# Fitting a helical minibinder to a MerR-type domain

A surface that mixes greasy side chains, charges and exposed backbone asks a binder to exclude water in some places while satisfying polar groups close by. This site on an HTH merR-type domain-containing protein from Actinomycetaceae posed that problem, with leucine, valine and isoleucine lying among polar residues on both helices and loops.

The target sequence was: MAQISRSAPLLTVSVAAELAGMHPQTVRQYDRLGLVVAHRTRGGGRRYSLNDVDKLLEIQHLSQDGGVNLAGIARIMELMDEVAKLRERGEKLSAKLEKVTAAAEFLHNELLRRTEREKRVFAADSIGSVTMADRLGTLRKILREERDSRDMVLWQPRDLIHPYWR

The starting minibinder, 67 residues long, was: SMEELEARFRYLLGELNATKAGEDAAHAAQGPGFPGTPEGRRYARRARRYMRRLKRVIRQIDEVERQ

Modelled complex:
């Protein structure tokens, strides 16, 4: 059973208008003016979502309480859409920043572990162990693995402090 | 409980749409005086009842989403 999405255009003009407390003809006018555009069925019938009803309610508030004319309401709705889009972009960038930070922390901890392994190999050699694992090969492997991991995280810490993302 | 509310929303919306469609068909068949007939008034009462229930479910859904 599919869950209801508030963006699903299930409501007829009459139902949407009643939910918004306005006349169906006003709702149709807002569609024609591009303020709240209805989705159309194959038969051409208008369909509205619950999100569209929220937009109708906001227009009602701006018109009745604020005395804003339709041109001003259209501009406000455009700006609200732009703000919503910018907020979504900011949330996505913030999530990406968190992933990069976690990857940097993982890489840092991996470096520390590899350094401790290298120290243990060196210490065993100092205690008189004659056969050393291929120390050069081990170092090359560690450096190669670090470089491969760093390719996944190409950002330097100073890039994370870019002024645009404050 | 959210699943129950969503199922009730779909049911009530479906019944409301069916009521309005039936009213439109009967109105077209009987002409301009139809809304004042006993049948027309039955359709109107039914639509109003489903609409009230639908509004209540929408408020309940919004209330749950706030939590």

All structures and binding outcomes here were computed, and none was checked by experiment. The binder faced the target with two helices. Each candidate carried one swap and was compared with the baseline, the best design up to that point, beginning with the starting sequence.

## The hydrophobic face and its border

The first candidate changed N to T at position 17, in helix 1, and predicted binding was reduced. Binder N17 had only grazed target L10, T12 and V15. Threonine branches close to the backbone and tends to suit helices poorly, a possible cause, but the candidate could not be placed reliably on the target. N17 stayed.

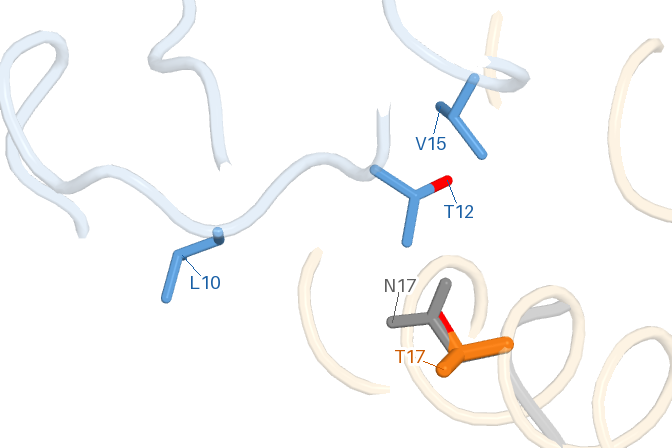
N to T at position 17 is overlaid on the earlier pose, with the old side chain gray, the new one orange, and target L10, T12 and V15 blue. The close-ups each come from a single predicted structure, whose polar contacts are dashed; the discussion ignores those that don't recur across predictions.

Swapping F to I at position 9, also in helix 1, was computed to be unfavorable. The binder's phenylalanine had rested against target I4 and L50, linking a loop to a helix. The new complex was uncertain, but the smaller isoleucine may have been unable to reach both. The swap was dropped.

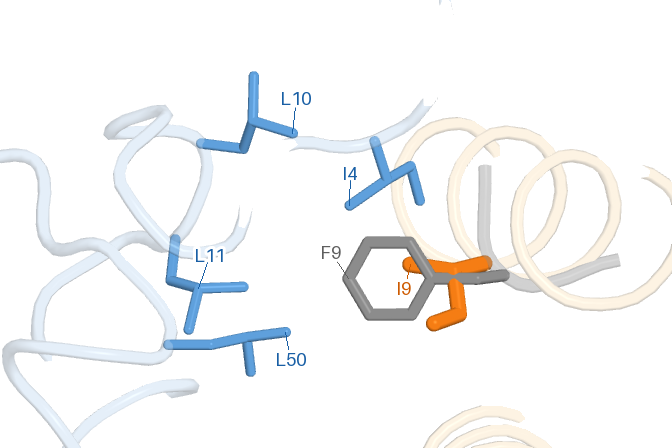
F to I at position 9 is superimposed on the earlier pose beside target I4, L10, L11 and L50.

In helix 2, I to L at position 58 sent computed binding down. Binder I58 had leaned on target L19. Leucine has the same size and similar hydrophobicity, so its different branching may have mattered, though no dependable model of its contacts emerged. The baseline kept isoleucine.

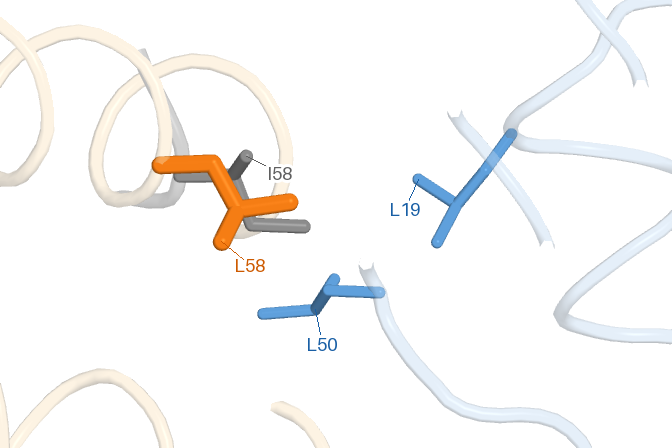
I to L at position 58 is shown with target L19 and L50.

The next candidate changed I to W at position 58, and predicted binding was again reduced. A broad indole may have been too bulky for the place where isoleucine met target L19. With the binder's placement unresolved, that remained an inference, and the swap was discarded.

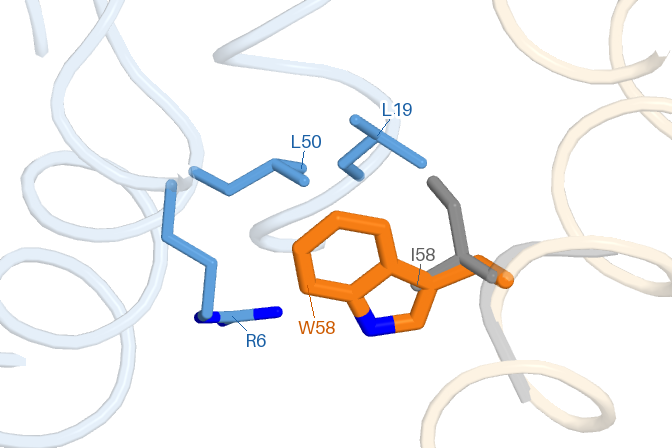
I to W at position 58 is laid onto the earlier pose near target R6, L19 and L50.

With F to M at position 9, computed binding went down. Methionine is hydrophobic but flexible, and perhaps could not replace the rigid ring against target I4 and L50. The model offered no trustworthy arrangement, and binder F9 was retained.

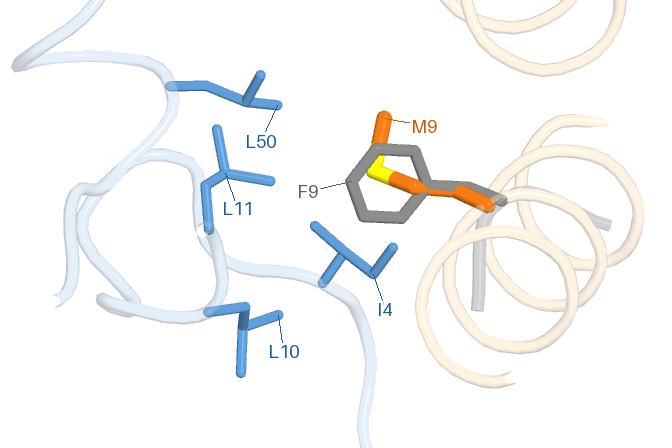
F to M at position 9 is overlaid on the earlier pose among target I4, L10, L11 and L50.

Changing L to M at position 13, one turn along helix 1, was computed to be unfavorable. Binder L13 had nestled against target L10 and L11. Where methionine would sit was unclear, but its longer, unbranched chain may have matched that surface less well. The starting design remained the baseline.

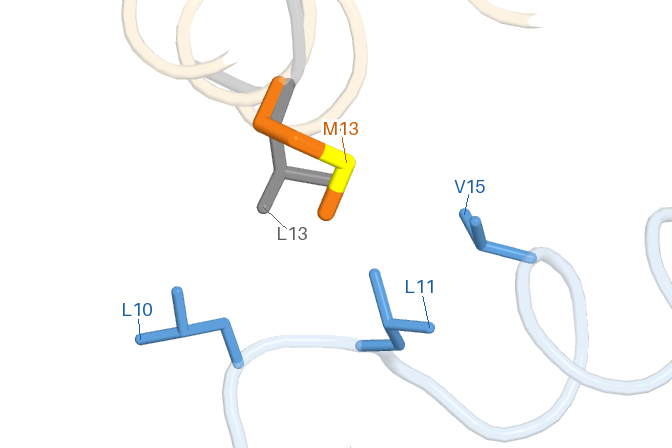
L to M at position 13 is superimposed on the earlier pose with target L10, L11 and V15.

## Polar positions beside the target's loop

Swapping N to D at position 17 improved predicted binding, and this candidate became the baseline. Asparagine had brushed target L10, T12 and V15, while aspartate brushed only T12 and V15. The swap added a negative charge with little change of shape, but these faint contacts did not explain the gain.

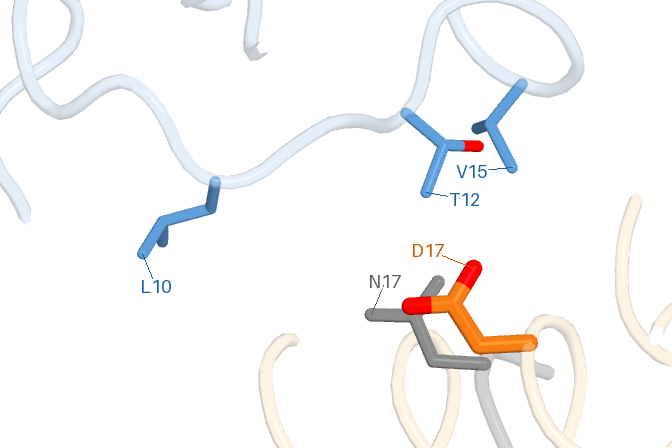
N to D at position 17 appears beside target L10, T12 and V15.

Near the end of helix 2, E to R at position 65 raised computed binding and was carried forward with D17. The glutamate had lain against target R6, whereas arginine made a hydrogen bond to the backbone of target I4. Loops often leave backbone carbonyls available, and a long hydrogen-bond donor probably exploited one that glutamate could not.

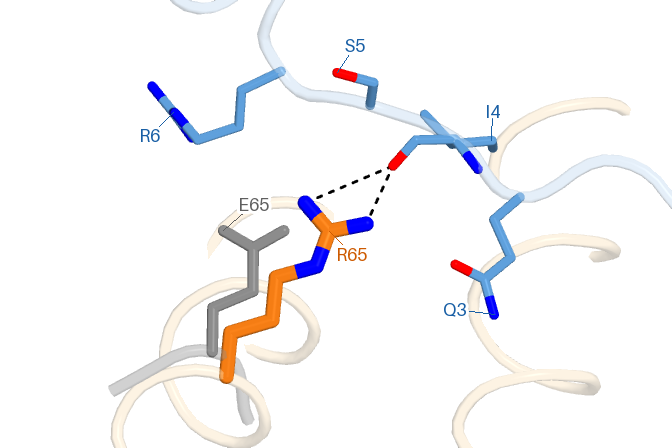
E to R at position 65 is shown with target Q3, I4, S5 and R6.

One turn earlier, D to Q at position 62 greatly reduced predicted binding. Binder D62 had formed a salt bridge with target R6. Neutral glutamine can make hydrogen bonds but cannot supply the opposite charge, which was the likely cost, although no reliable complex was obtained. D62 stayed.

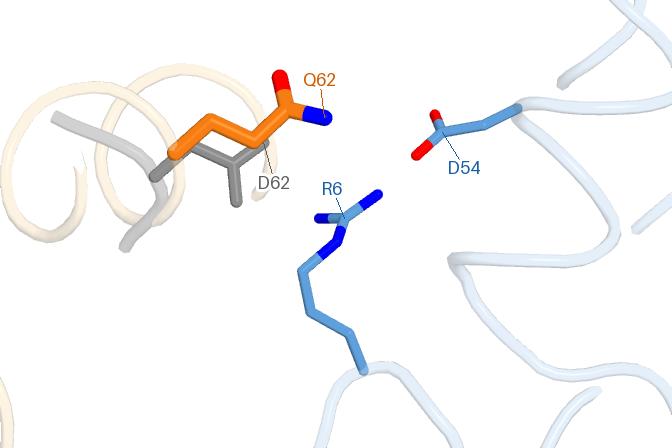
D to Q at position 62 is drawn with target R6 and D54.

## The surface around target V15

When a candidate changed L to F at position 13, computed binding went down sharply. In this baseline, binder L13 fitted against target L10, L11 and V15. The larger, rigid ring may have crowded that space, but its position could not be established. Leucine was kept.

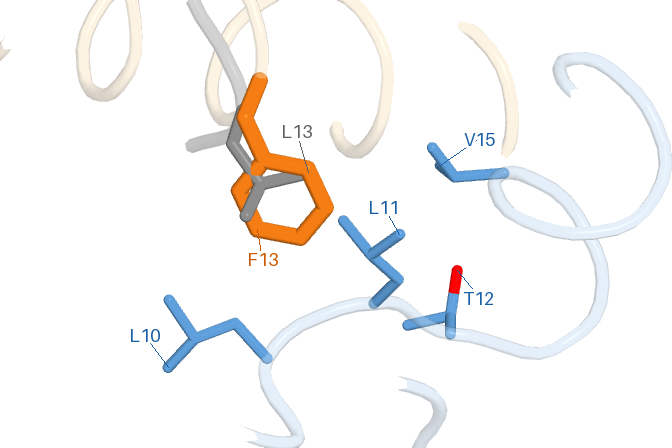
L to F at position 13 appears among target L10, L11, T12 and V15.

The swap of D to T at position 17 was computed to be unfavorable. Both side chains only skimmed target T12 and V15. The visible difference lay a turn away, where binder K20 lost its hydrogen bond to target S14 and its packing against S14 and V15. Position 17 may therefore have acted indirectly, through the seating of helix 1. The baseline retained D17.

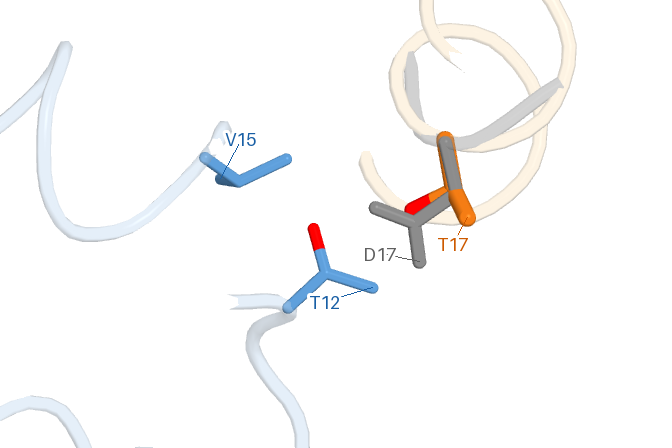
D to T at position 17 is shown near target T12 and V15, with the old binder laid onto the new pose.

Changing L to E at position 13 reduced predicted binding by a large margin. The binder adopted a different pose, and in place of leucine's contacts with target L10, L11 and V15, glutamate hydrogen-bonded to target N69 and lay against A71. Burying a charge on the original greasy patch was presumably too costly, and the new contacts did not compensate. The candidate was set aside.

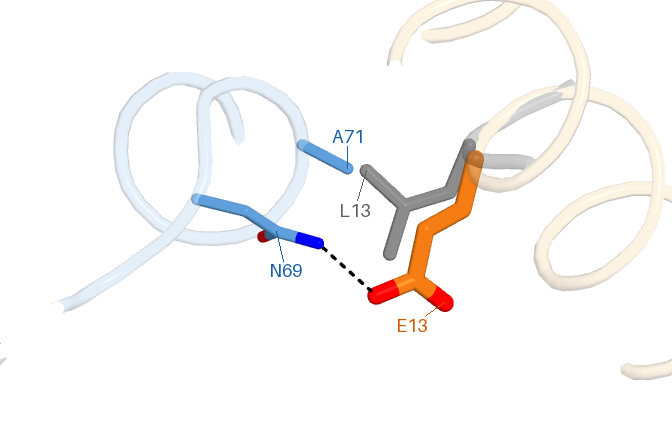
L to E at position 13 is shown near target N69 and A71, with the old binder superimposed on the new pose.

In helix 2, M to A at position 51 improved predicted binding and joined D17 and R65 in the baseline. Methionine had pressed against target V15, E18 and L19, while alanine scarcely reached E18 and L19. Elsewhere, binder F9 gained packing with target L10, and binder L54 with target L19. There were losses too: binder L13 no longer packed against target L10, and binder K20 gave up its hydrogen bond to target S14 and its packing with V15. Removing bulk may have let the helices settle into a better overall fit.

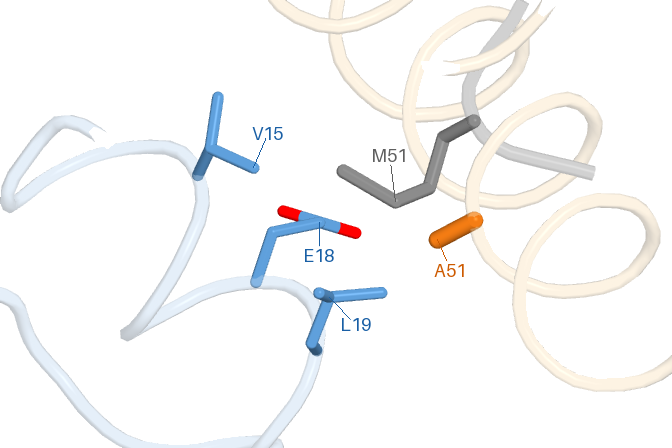
M to A at position 51 is drawn with target V15, E18 and L19.

## The two ends of helix 1's contact face

With F to H at position 9, computed binding fell steeply. Binder F9 had by then spanned target I4, L10 and L50, and histidine held only I4. Its smaller, more polar ring appeared poorly suited to this hydrophobic cluster, so aromatic character alone seemed insufficient. F9 remained.

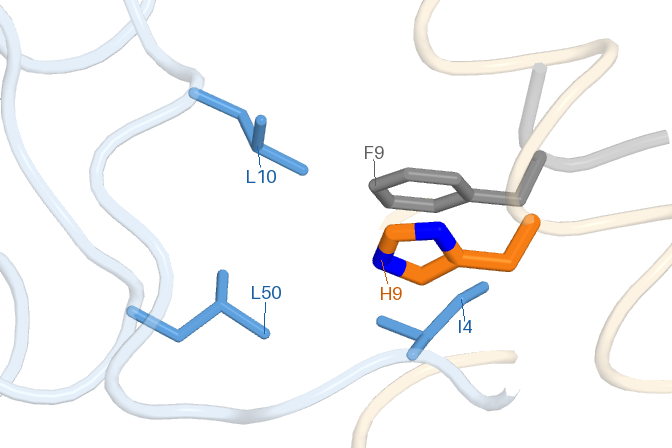
H replaces F at position 9 beside target I4, L10 and L50.

Swapping R to W at position 10 left predicted binding essentially unchanged. Binder R10 had hydrogen-bonded to the backbone of target A2, whereas tryptophan lay against target I4 and L10. A polar contact was apparently traded for hydrophobic ones of similar worth, and the baseline kept arginine.

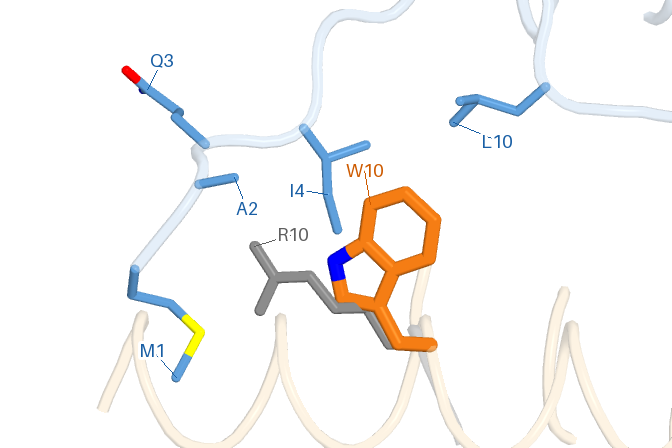
R to W at position 10 appears with target M1, A2, Q3, I4 and L10.

The change of D to T at position 24 was computed to be roughly neutral. Binder D24 had made a hydrogen bond to target S14. Threonine found no lasting partner, but binder L13 gained packing against target V15. Either these effects offset each other or the hydrogen bond was worth little, and D24 stayed.

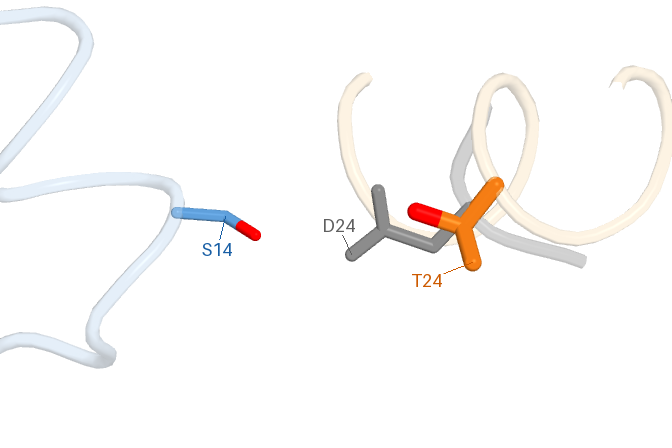
D to T at position 24 is shown beside target S14.

## The interface as a whole

The best design combined N to D at position 17, E to R at position 65 and M to A at position 51. Its predicted binding was greatly improved over the start, and its interface was modeled with confidence.

Its sequence was: SMEELEARFRYLLGELDATKAGEDAAHAAQGPGFPGTPEGRRYARRARRYARRLKRVIRQIDEVRRQ

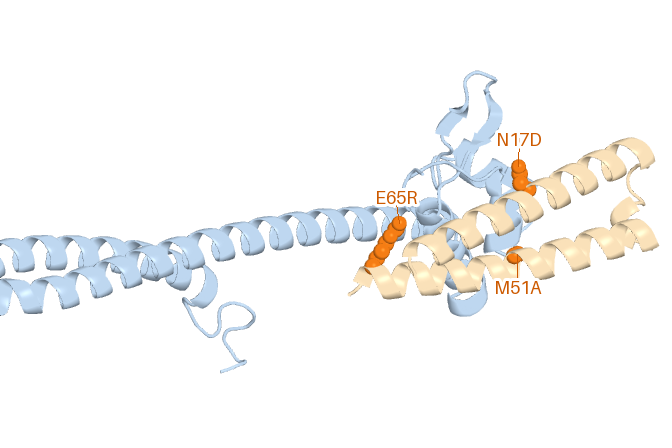
The whole final complex shows the target in pale blue and the binder in pale orange, with side chains that differ from the start as orange spheres.

The predictions favored a closely fitted hydrophobic center. Binder F9 spanned target I4, L10 and L50, binder L13 met target L11, and binder I58 ended up against target L50. Every replacement tried at these positions lowered computed binding: isoleucine, methionine or histidine at 9, methionine, phenylalanine or glutamate at 13, and leucine or tryptophan at 58. Binder L16, K20, A47, L54 and K55 also met the target's helix, but were never varied.

Around that center, the predictions favored a negative charge at binder position 62 facing target R6, a long hydrogen-bond donor at 65 reaching the target's loop backbone, and small alanine over methionine at 51. At 17 they preferred aspartate to asparagine and disfavored threonine, while 10 and 24 each tolerated the one alternative tried. The changes they argued against most strongly were neutralizing position 62, putting a polar ring at 9, and placing an aromatic ring or a negative charge at 13.